GH15501 is a protein from Diptera, the true flies, and the sequence used here may be just one domain of it.

Target sequence: MDLHSLFKAVLILYIIRAESSYIVNGLDLQGPIFLHEPPHRVEFSNNSGGLIECSGHGSPPPEVEWTPIPPQQDMVFQLSNGSMMFYPFTAEKYRHEVHATVYRCKLRNLVGTVLSREVHVRGGK

The site follows the target's N-terminal helical stretch, where hydrophobic Ile12, Ile16, Ile23, Val24 and Leu27 lie among charged Lys8, Glu19 and Asp28. It continues through a loop onto the strand from Ile33 to His36, with His57 nearby. The binder is an 81-residue minibinder made of two helices joined by a loop.

Starting design: SADELIRVVATGLYLASRRRIIRLAERKFREYMQLLREAGEPGDHLRRQQALVRRMTRRQMRRVNRLLDAQGAKIQAVLDA

Folding the sequences together gives this model.
Amino acid sequence: MDLHSLFKAVLILYIIRAESSYIVNGLDLQGPIFLHEPPHRVEFSNNSGGLIECSGHGSPPPEVEWTPIPPQQDMVFQLSNGSMMFYPFTAEKYRHEVHATVYRCKLRNLVGTVLSREVHVRGGK
Amino acid sequence: SADELIRVVATGLYLASRRRIIRLAERKFREYMQLLREAGEPGDHLRRQQALVRRMTRRQMRRVNRLLDAQGAKIQAVLDA
């Protein structure tokens, strides 16, 4: 086998090994899916507060975003798992733009983005 | 000849590697579907999520096939040099 043929063989083996490894590593990336997609309607009383679950699976693990962002952070908190929690509140603290509005949960990673159904929230008075 | 032997072996290695990668990709997508079934809610909600996963899977398989085709083209270019 001459040097030209040997070089071709070595180069081809390198291409196969290196690029196949790259393609296989890319197979470990998966776009988001919902594990807990929020329901279309969520109701809760003012004295109990509420929880809207939103979580998903993906590789890398997806980030969870809610839209619109709640305008008052002392009334609504996003948990580390991505769920949105409404604190209990007195009737005077009720705000329709927080407790009676439509939200969506979004899962995002580098592979893709998925949006939940609209979540029609109705908190008590 | 050496060149003919290299062409036969390289083609065989590429086709075997391609087949193995496609089977691996299909297995990973089946696993992802099973994960969805185990975690998802029943009914129309599950069907909507399955449709999203199938669309995403089709996009990913097109990408894998493009990368494998490009790899084959590079190998052919080396063989023809």

All structures and binding outcomes here are computed, and none has been measured. Each design is made from the incumbent, the best design so far, and compared with it.

The first design carries Ala2Leu/Gln49Gly, and predicted affinity decreases sharply. The variant cannot be placed reliably on the target, so only the old contacts offer clues. Binder Ala2 merely grazes target Ser5, whereas Gln49, in the second helix, lies against target Phe34 and hydrogen-bonds to its backbone. Glycine gives up that side chain and tends to loosen helices, making it the likelier cause.

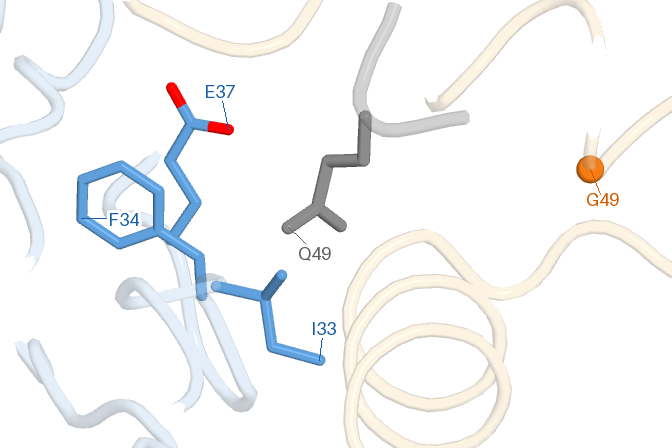
Gln49Gly laid onto the earlier pose near target Ile33, Phe34 and Glu37, with the old side chain gray, the new residue orange and the target's residues blue. Here and below, any dashes link polar atoms that lie close in one sampled model; the text goes by what most predictions agree on, which may be fewer bonds.

Tyr32Arg/Val64Thr/Val78Ile is predicted to boost binding and becomes the incumbent. In the first helix, Arg32 keeps the tyrosine's contacts with target Gln30, Ile33 and His57 and its hydrogen bond to the Gly31 backbone, while adding bonds to the backbone and side chain of His57. Arginine suits such a spot, with a stalk that packs and a tip that donates hydrogen bonds. Thr64 loosens its hold on target Ile23, and Ile78 meets the same residues as valine did. Elsewhere, binder Glu41 gains a bond to target His36, Ile21 reaches target Ile23, and His45 leaves target Arg117. Arg32 is a plausible source of the gain, though it is not tested alone.

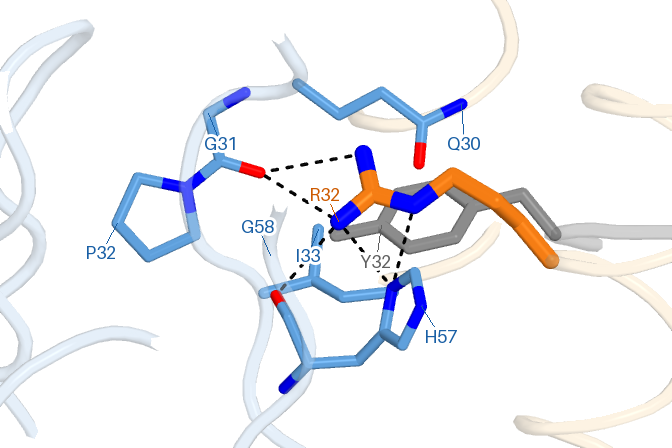
Tyr32Arg with target Gln30, Gly31, Ile33 and His57.

Ala10Val/Leu36Met, both in the first helix, is predicted to be severely damaging. Val10 still rests on target Ile12, but Met36 loses the leucine's contact with target Ile33. The hydrogen bonds from binder Arg32 to target His57 and from Glu41 to target His36 also disappear. Flexible methionine may fail to steady this region, or the branched valine may fit poorly in its helix.

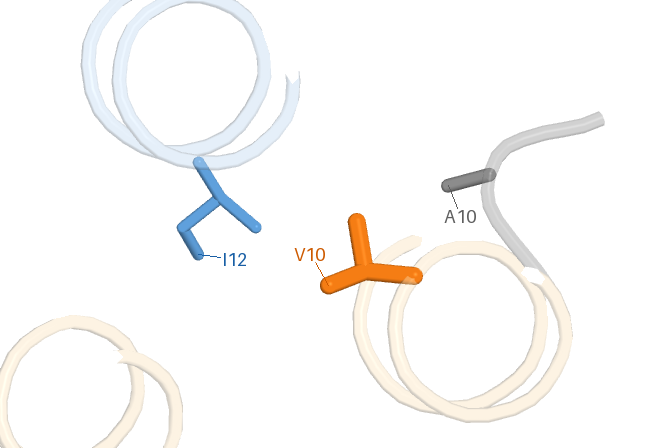
Ala10Val beside target Ile12.

With Ala10Leu/Glu41Lys/Leu67Tyr, predicted affinity decreases steeply. Leu10 spreads from target Ile12 onto Ala9 and Leu13, and Tyr67 from target Ile23 onto Glu19 and Tyr22. Yet binder Asp3 and Ile6 lose target Ser5, and Ile21 loses target Val24, suggesting that the added bulk pushes the first helix away. Lys41, in the loop, also gives up the bond to target His36, so the cause remains uncertain.

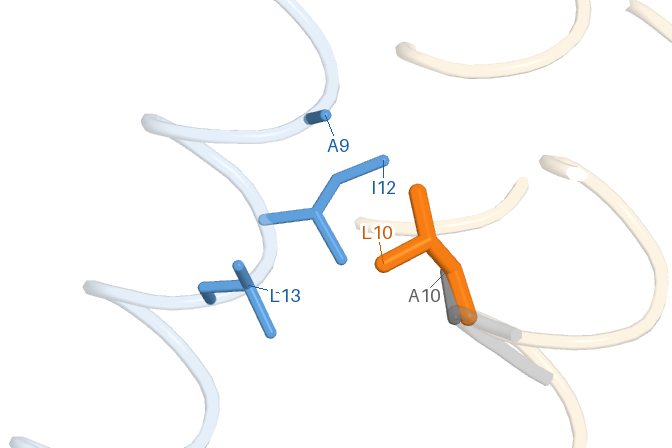
Ala10Leu with target Ala9, Ile12 and Leu13.

Predicted affinity increases with Ala2Val/Glu41Gln, which is carried forward as the new incumbent. Val2 only brushes target Met1 and Ser5, where alanine rested on Met1. Gln41 stays against target His36 but lacks the glutamate's hydrogen bond. The contacts do not explain the gain, although removing a negative charge near target Glu37 might help.

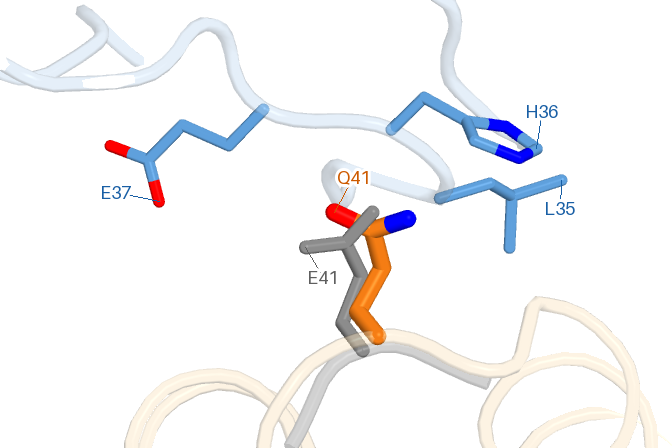
Glu41Gln with target Leu35, His36 and Glu37.

Leu5Ile/Ile21Val is predicted to be tolerated, and the incumbent stays. Neither side chain at binder position 5 holds a lasting contact with the target. Ile21 sits against target Ser20, Ile23 and Val24, while the shorter valine only skims Ile23, Val24 and Leu27. A snug fit here appears dispensable.

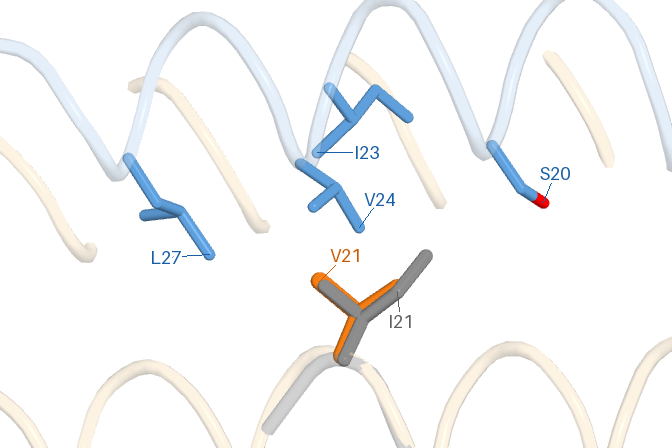
Ile21Val with target Ser20, Ile23, Val24 and Leu27.

Ile21Val/Met56Arg leaves predicted affinity about the same. Val21 again makes only light contact. In the second helix, Met56 lies on target Gly31 and Ile33, whereas arginine hydrogen-bonds to the backbone of Gly31 and Pro32. Binder Leu52 also loses target Ile33, so the new polar bonds may simply offset lost packing.

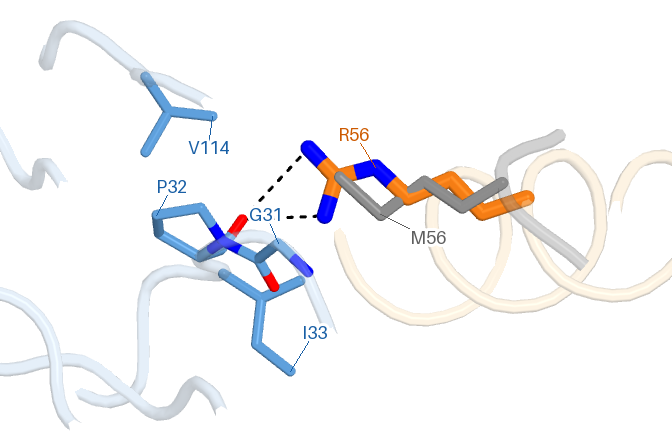
Met56Arg with target Gly31, Pro32, Ile33 and Val114.

Lys28Glu/Gln41Ala is predicted to diminish binding. Binder Lys28 lies across target Leu27 and forms a salt bridge with Asp28. Glutamate keeps the packing but puts a negative charge beside that aspartate, which should repel it. Ala41 also loses target His36 and only grazes target Leu35, so both substitutions may contribute.

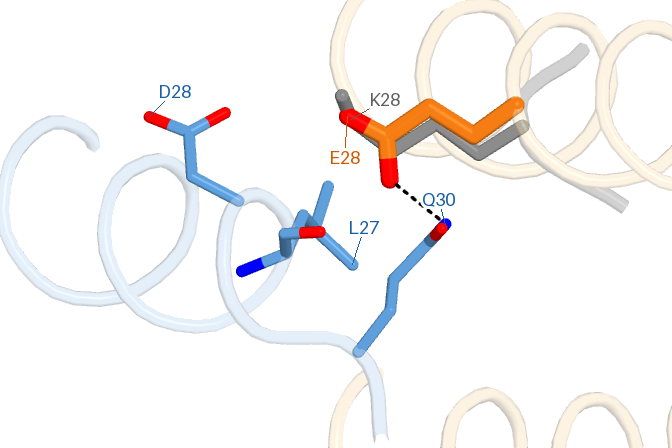
Lys28Glu with target Leu27, Asp28 and Gln30.

For Lys28Arg/Met56Gln/Lys74Ile, predicted affinity is essentially unchanged. Arg28 preserves the salt bridge to target Asp28 without the Leu27 contact, consistent with charge being what counts there. Gln56 keeps target Gly31 and exchanges Ile33 for a bond to the Pro32 backbone. Ile74 gives up the salt bridge to target Glu19, and binder Arg32 no longer lies against target His57, with no evident net cost.

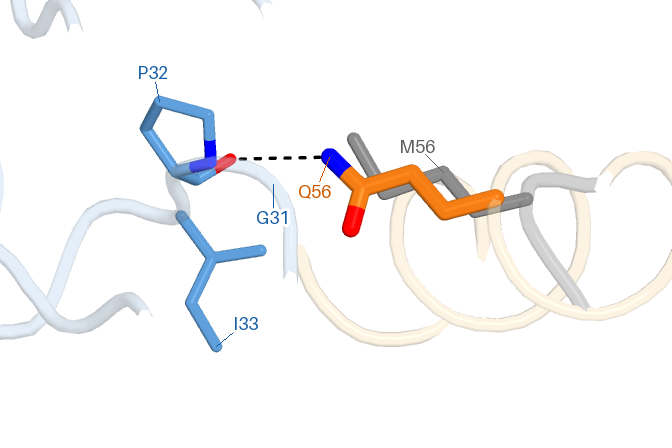
Met56Gln with target Gly31, Pro32 and Ile33.

Leu36Phe/Gln41Asn/Lys74Tyr is predicted to diminish binding greatly. Phe36 leaves target Ile33 and makes only glancing contact with target Phe34 and Leu35. Asn41 trades target His36 for a bond to the target's Leu35 backbone, and Tyr74 trades the Glu19 salt bridge for contact with target Ile15. Since the previous design lost that bridge without apparent harm, suspicion falls more on the region around binder position 36, where a rigid ring may not fit the leucine's place.

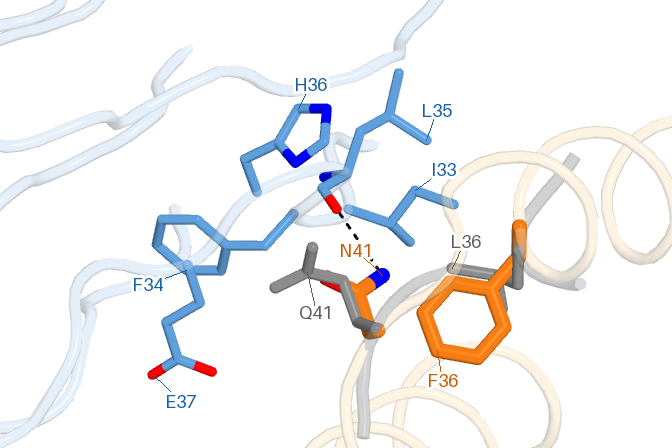
Gln41Asn and Leu36Phe with the target stretch from Ile33 to Glu37.

Leu67Thr/Gln71Leu, in the second helix, is predicted to be tolerated. The smaller Thr67 still reaches target Ile23. Leu71 cannot make the glutamine's hydrogen bond to the target's Ile15 backbone, but it rests against Ile15 and Glu19, and hydrophobic contact seems an adequate replacement.

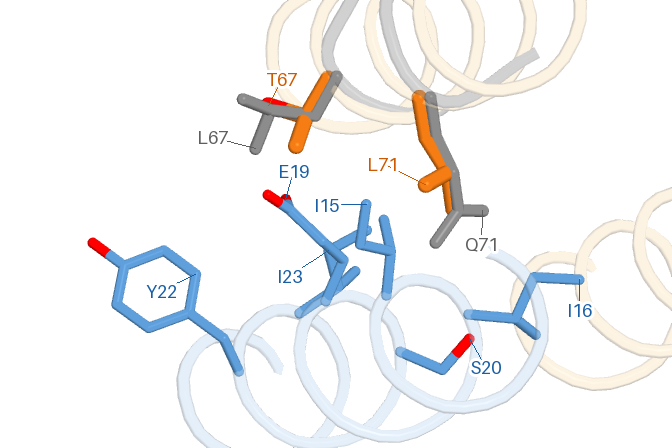
Gln71Leu and Leu67Thr with target Ile15, Glu19, Tyr22 and Ile23.

Arg20Lys/Gln71Arg has little effect on predicted affinity. Binder Arg20 only skims target Ser20 and Val24, and lysine makes no persistent contact. Arg71 lies along target Ile15 and Glu19 and hydrogen-bonds to Ser20 and the Ile16 backbone, while binder Leu67 picks up target Tyr22. These additions bring no net benefit, perhaps because exposed polar groups are already well satisfied by water.

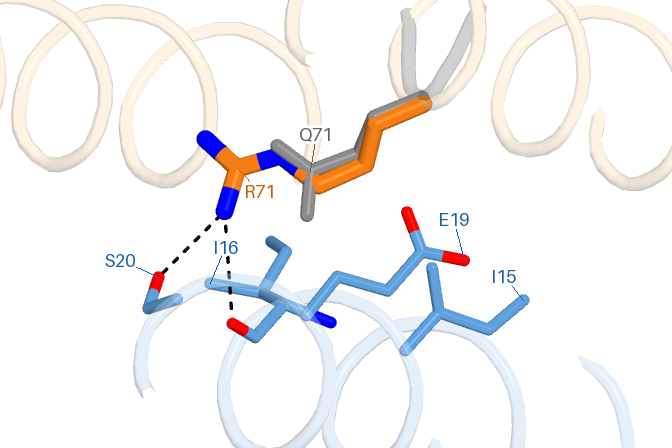
Gln71Arg with target Ile15, Ile16, Glu19 and Ser20.

With Met56Arg/Ile78Val, predicted affinity holds roughly steady. Arg56 again bonds to the backbone of target Gly31 and Pro32, and binder Leu52 again loses target Ile33. Val78 restores the starting residue and meets target Lys8, Leu11 and Ile12 just as isoleucine does. This suggests that Val78Ile contributed little to the earlier gain.

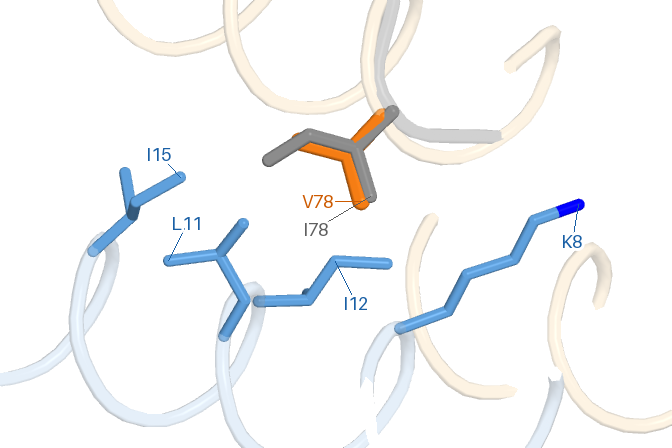
Ile78Val with target Lys8, Leu11, Ile12 and Ile15.

Val2Ser/Leu35Met is predicted to be neutral. Ser2 touches target Met1 and Ser5 as lightly as valine does, and binder Met35 takes over the leucine's contact with target His57. The apparent indifference at position 2 hints that Glu41Gln mattered more than Ala2Val when they arrived together.

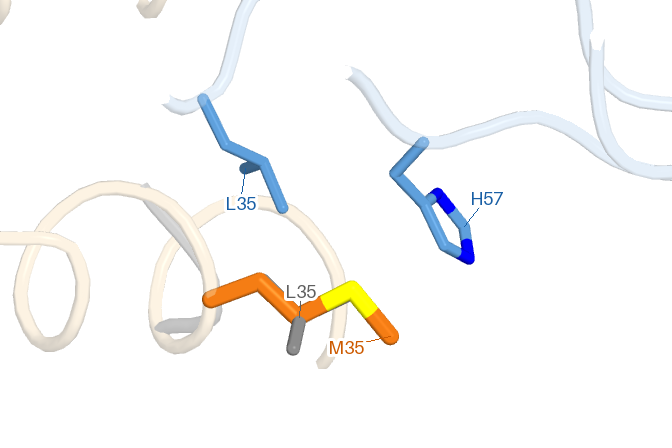
Binder substitution Leu35Met with target Leu35 and His57.

Predicted affinity decreases drastically with Arg20Val/Ile21Ala/Leu24Phe. No dependable bound arrangement emerges, so the new contacts are unknown. In the incumbent, Arg20 is peripheral, Ile21 meets target Ser20, Ile23 and Val24, and Leu24 rests on target Val24 and Leu27. Alanine may remove too much of this hydrophobic face where valine sufficed, or phenylalanine may crowd it.

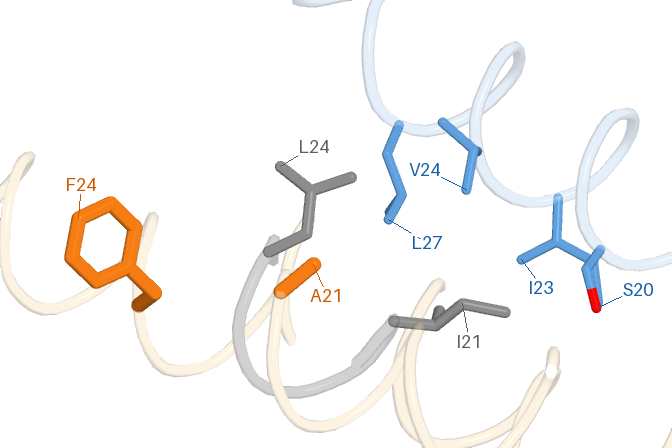
Ile21Ala and Leu24Phe laid onto the earlier pose, with target Ser20, Ile23, Val24 and Leu27.

His45Asn/Leu79Gln, at opposite ends of the second helix, is predicted to be tolerated. The incumbent's His45 contacts and hydrogen-bonds to target Glu37 and the Phe34 backbone, while asparagine bonds to target Arg117 instead. Binder Gln41 gains bonds to the backbone of target Phe34 and Leu35, possibly compensating. Gln79 retains the contact with target Ile12 and a bond to target Lys8 that uses the binder's backbone and so needs no particular side chain.

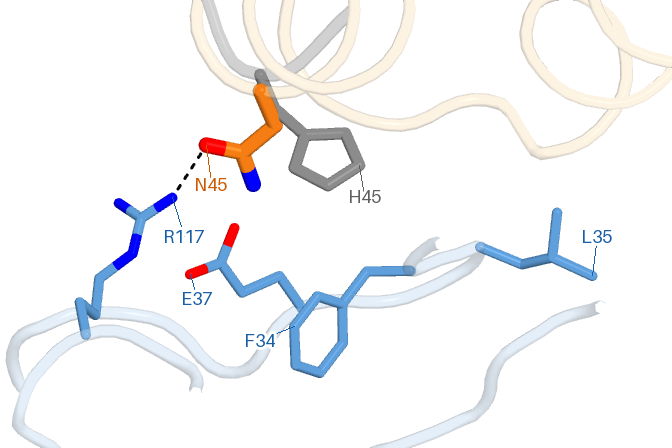
His45Asn with target Phe34, Leu35, Glu37 and Arg117.

Leu36Glu/Leu52Ile/Leu68Phe is predicted to be highly damaging. Its position on the target is too uncertain to read contacts from. In the incumbent, Leu36 and Leu52 both lie on target Ile33, and Leu68 on target Ile23. A charge against hydrophobic Ile33 should be costly, and this fits the other designs that replace Leu36, although the reshaped side chains at 52 and 68 could share the blame.

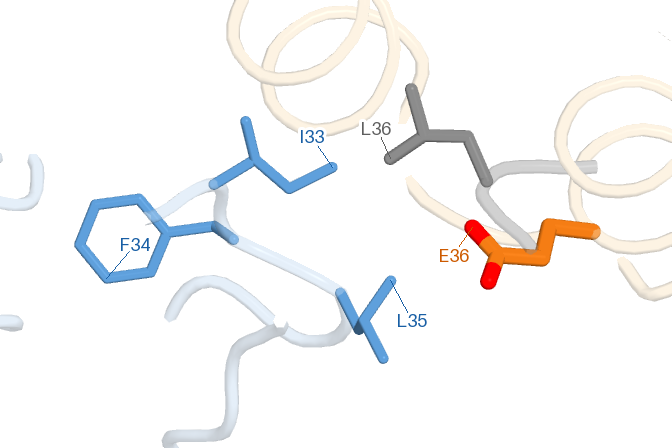
Leu36Glu laid onto the earlier pose, with target Ile33, Phe34 and Leu35.

Ala25Gly/Ile75Met makes no appreciable difference to predicted affinity. Gly25 weakens the contact with target Leu27, and Met75 keeps target Ile12 but loses Ile16. Meanwhile binder Thr64 settles onto target Leu27 and Gln60 bonds to the target's Gly26 backbone, so the second helix may make up the loss.

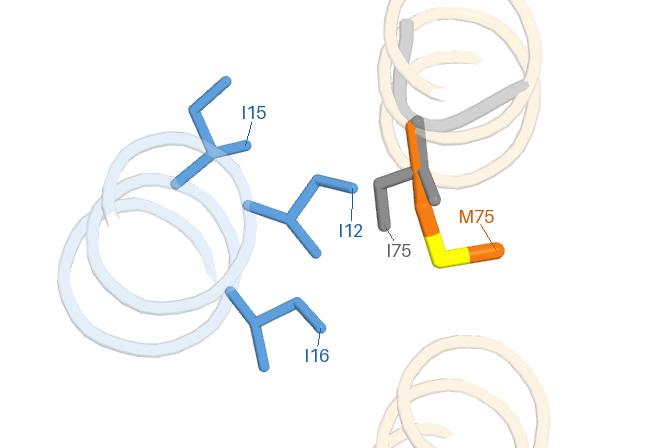
Ile75Met with target Ile12, Ile15 and Ile16.

The best design overall is therefore the incumbent carrying Ala2Val/Tyr32Arg/Glu41Gln/Val64Thr/Val78Ile. Its predicted affinity is far higher than that of the starting design, and its interface is modelled with confidence.

Final design: SVDELIRVVATGLYLASRRRIIRLAERKFRERMQLLREAGQPGDHLRRQQALVRRMTRRQMRRTNRLLDAQGAKIQAILDA

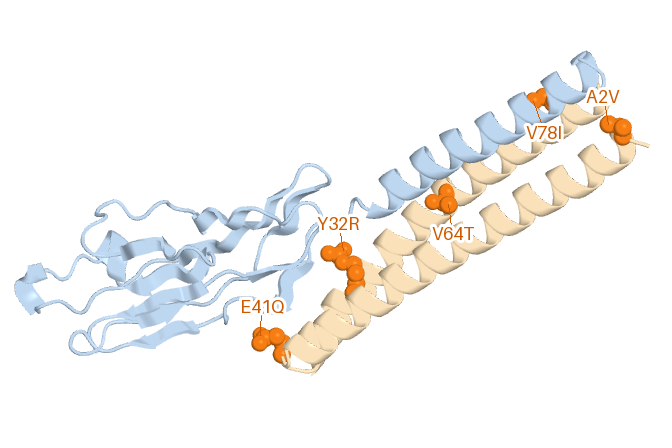
The final complex, with the target pale blue, the binder pale orange and the side chains that differ from the start shown as orange spheres.

The predictions favor a binder that covers the target's hydrophobic helical stretch with aliphatic side chains and meets the following loop and strand with both packing and hydrogen bonds. Because substitutions came in groups, each preference is an inference. On the binder, the favored residues are a small Ala10 against target Ile12, isoleucine or valine at 21 with Leu24 around target Val24, and Leu36 on target Ile33. The favored polar residues are lysine or arginine at 28 facing target Asp28, Arg32 reaching target Gly31 and His57, Gln41 beside target His36, and Gln49 at the target's Phe34 backbone. Binder positions 35, 45, 56, 71, 75, 78 and 79 accept the alternatives tried, without predicted gain.

The predictions argue against enlarging position 10, replacing Leu36, placing an acid opposite target Asp28, removing the side chain at 49, or remodelling positions 20, 21 and 24 together. Extra contacts alone do not raise predicted affinity, and they appear to help only when the rest of the interface stays in place.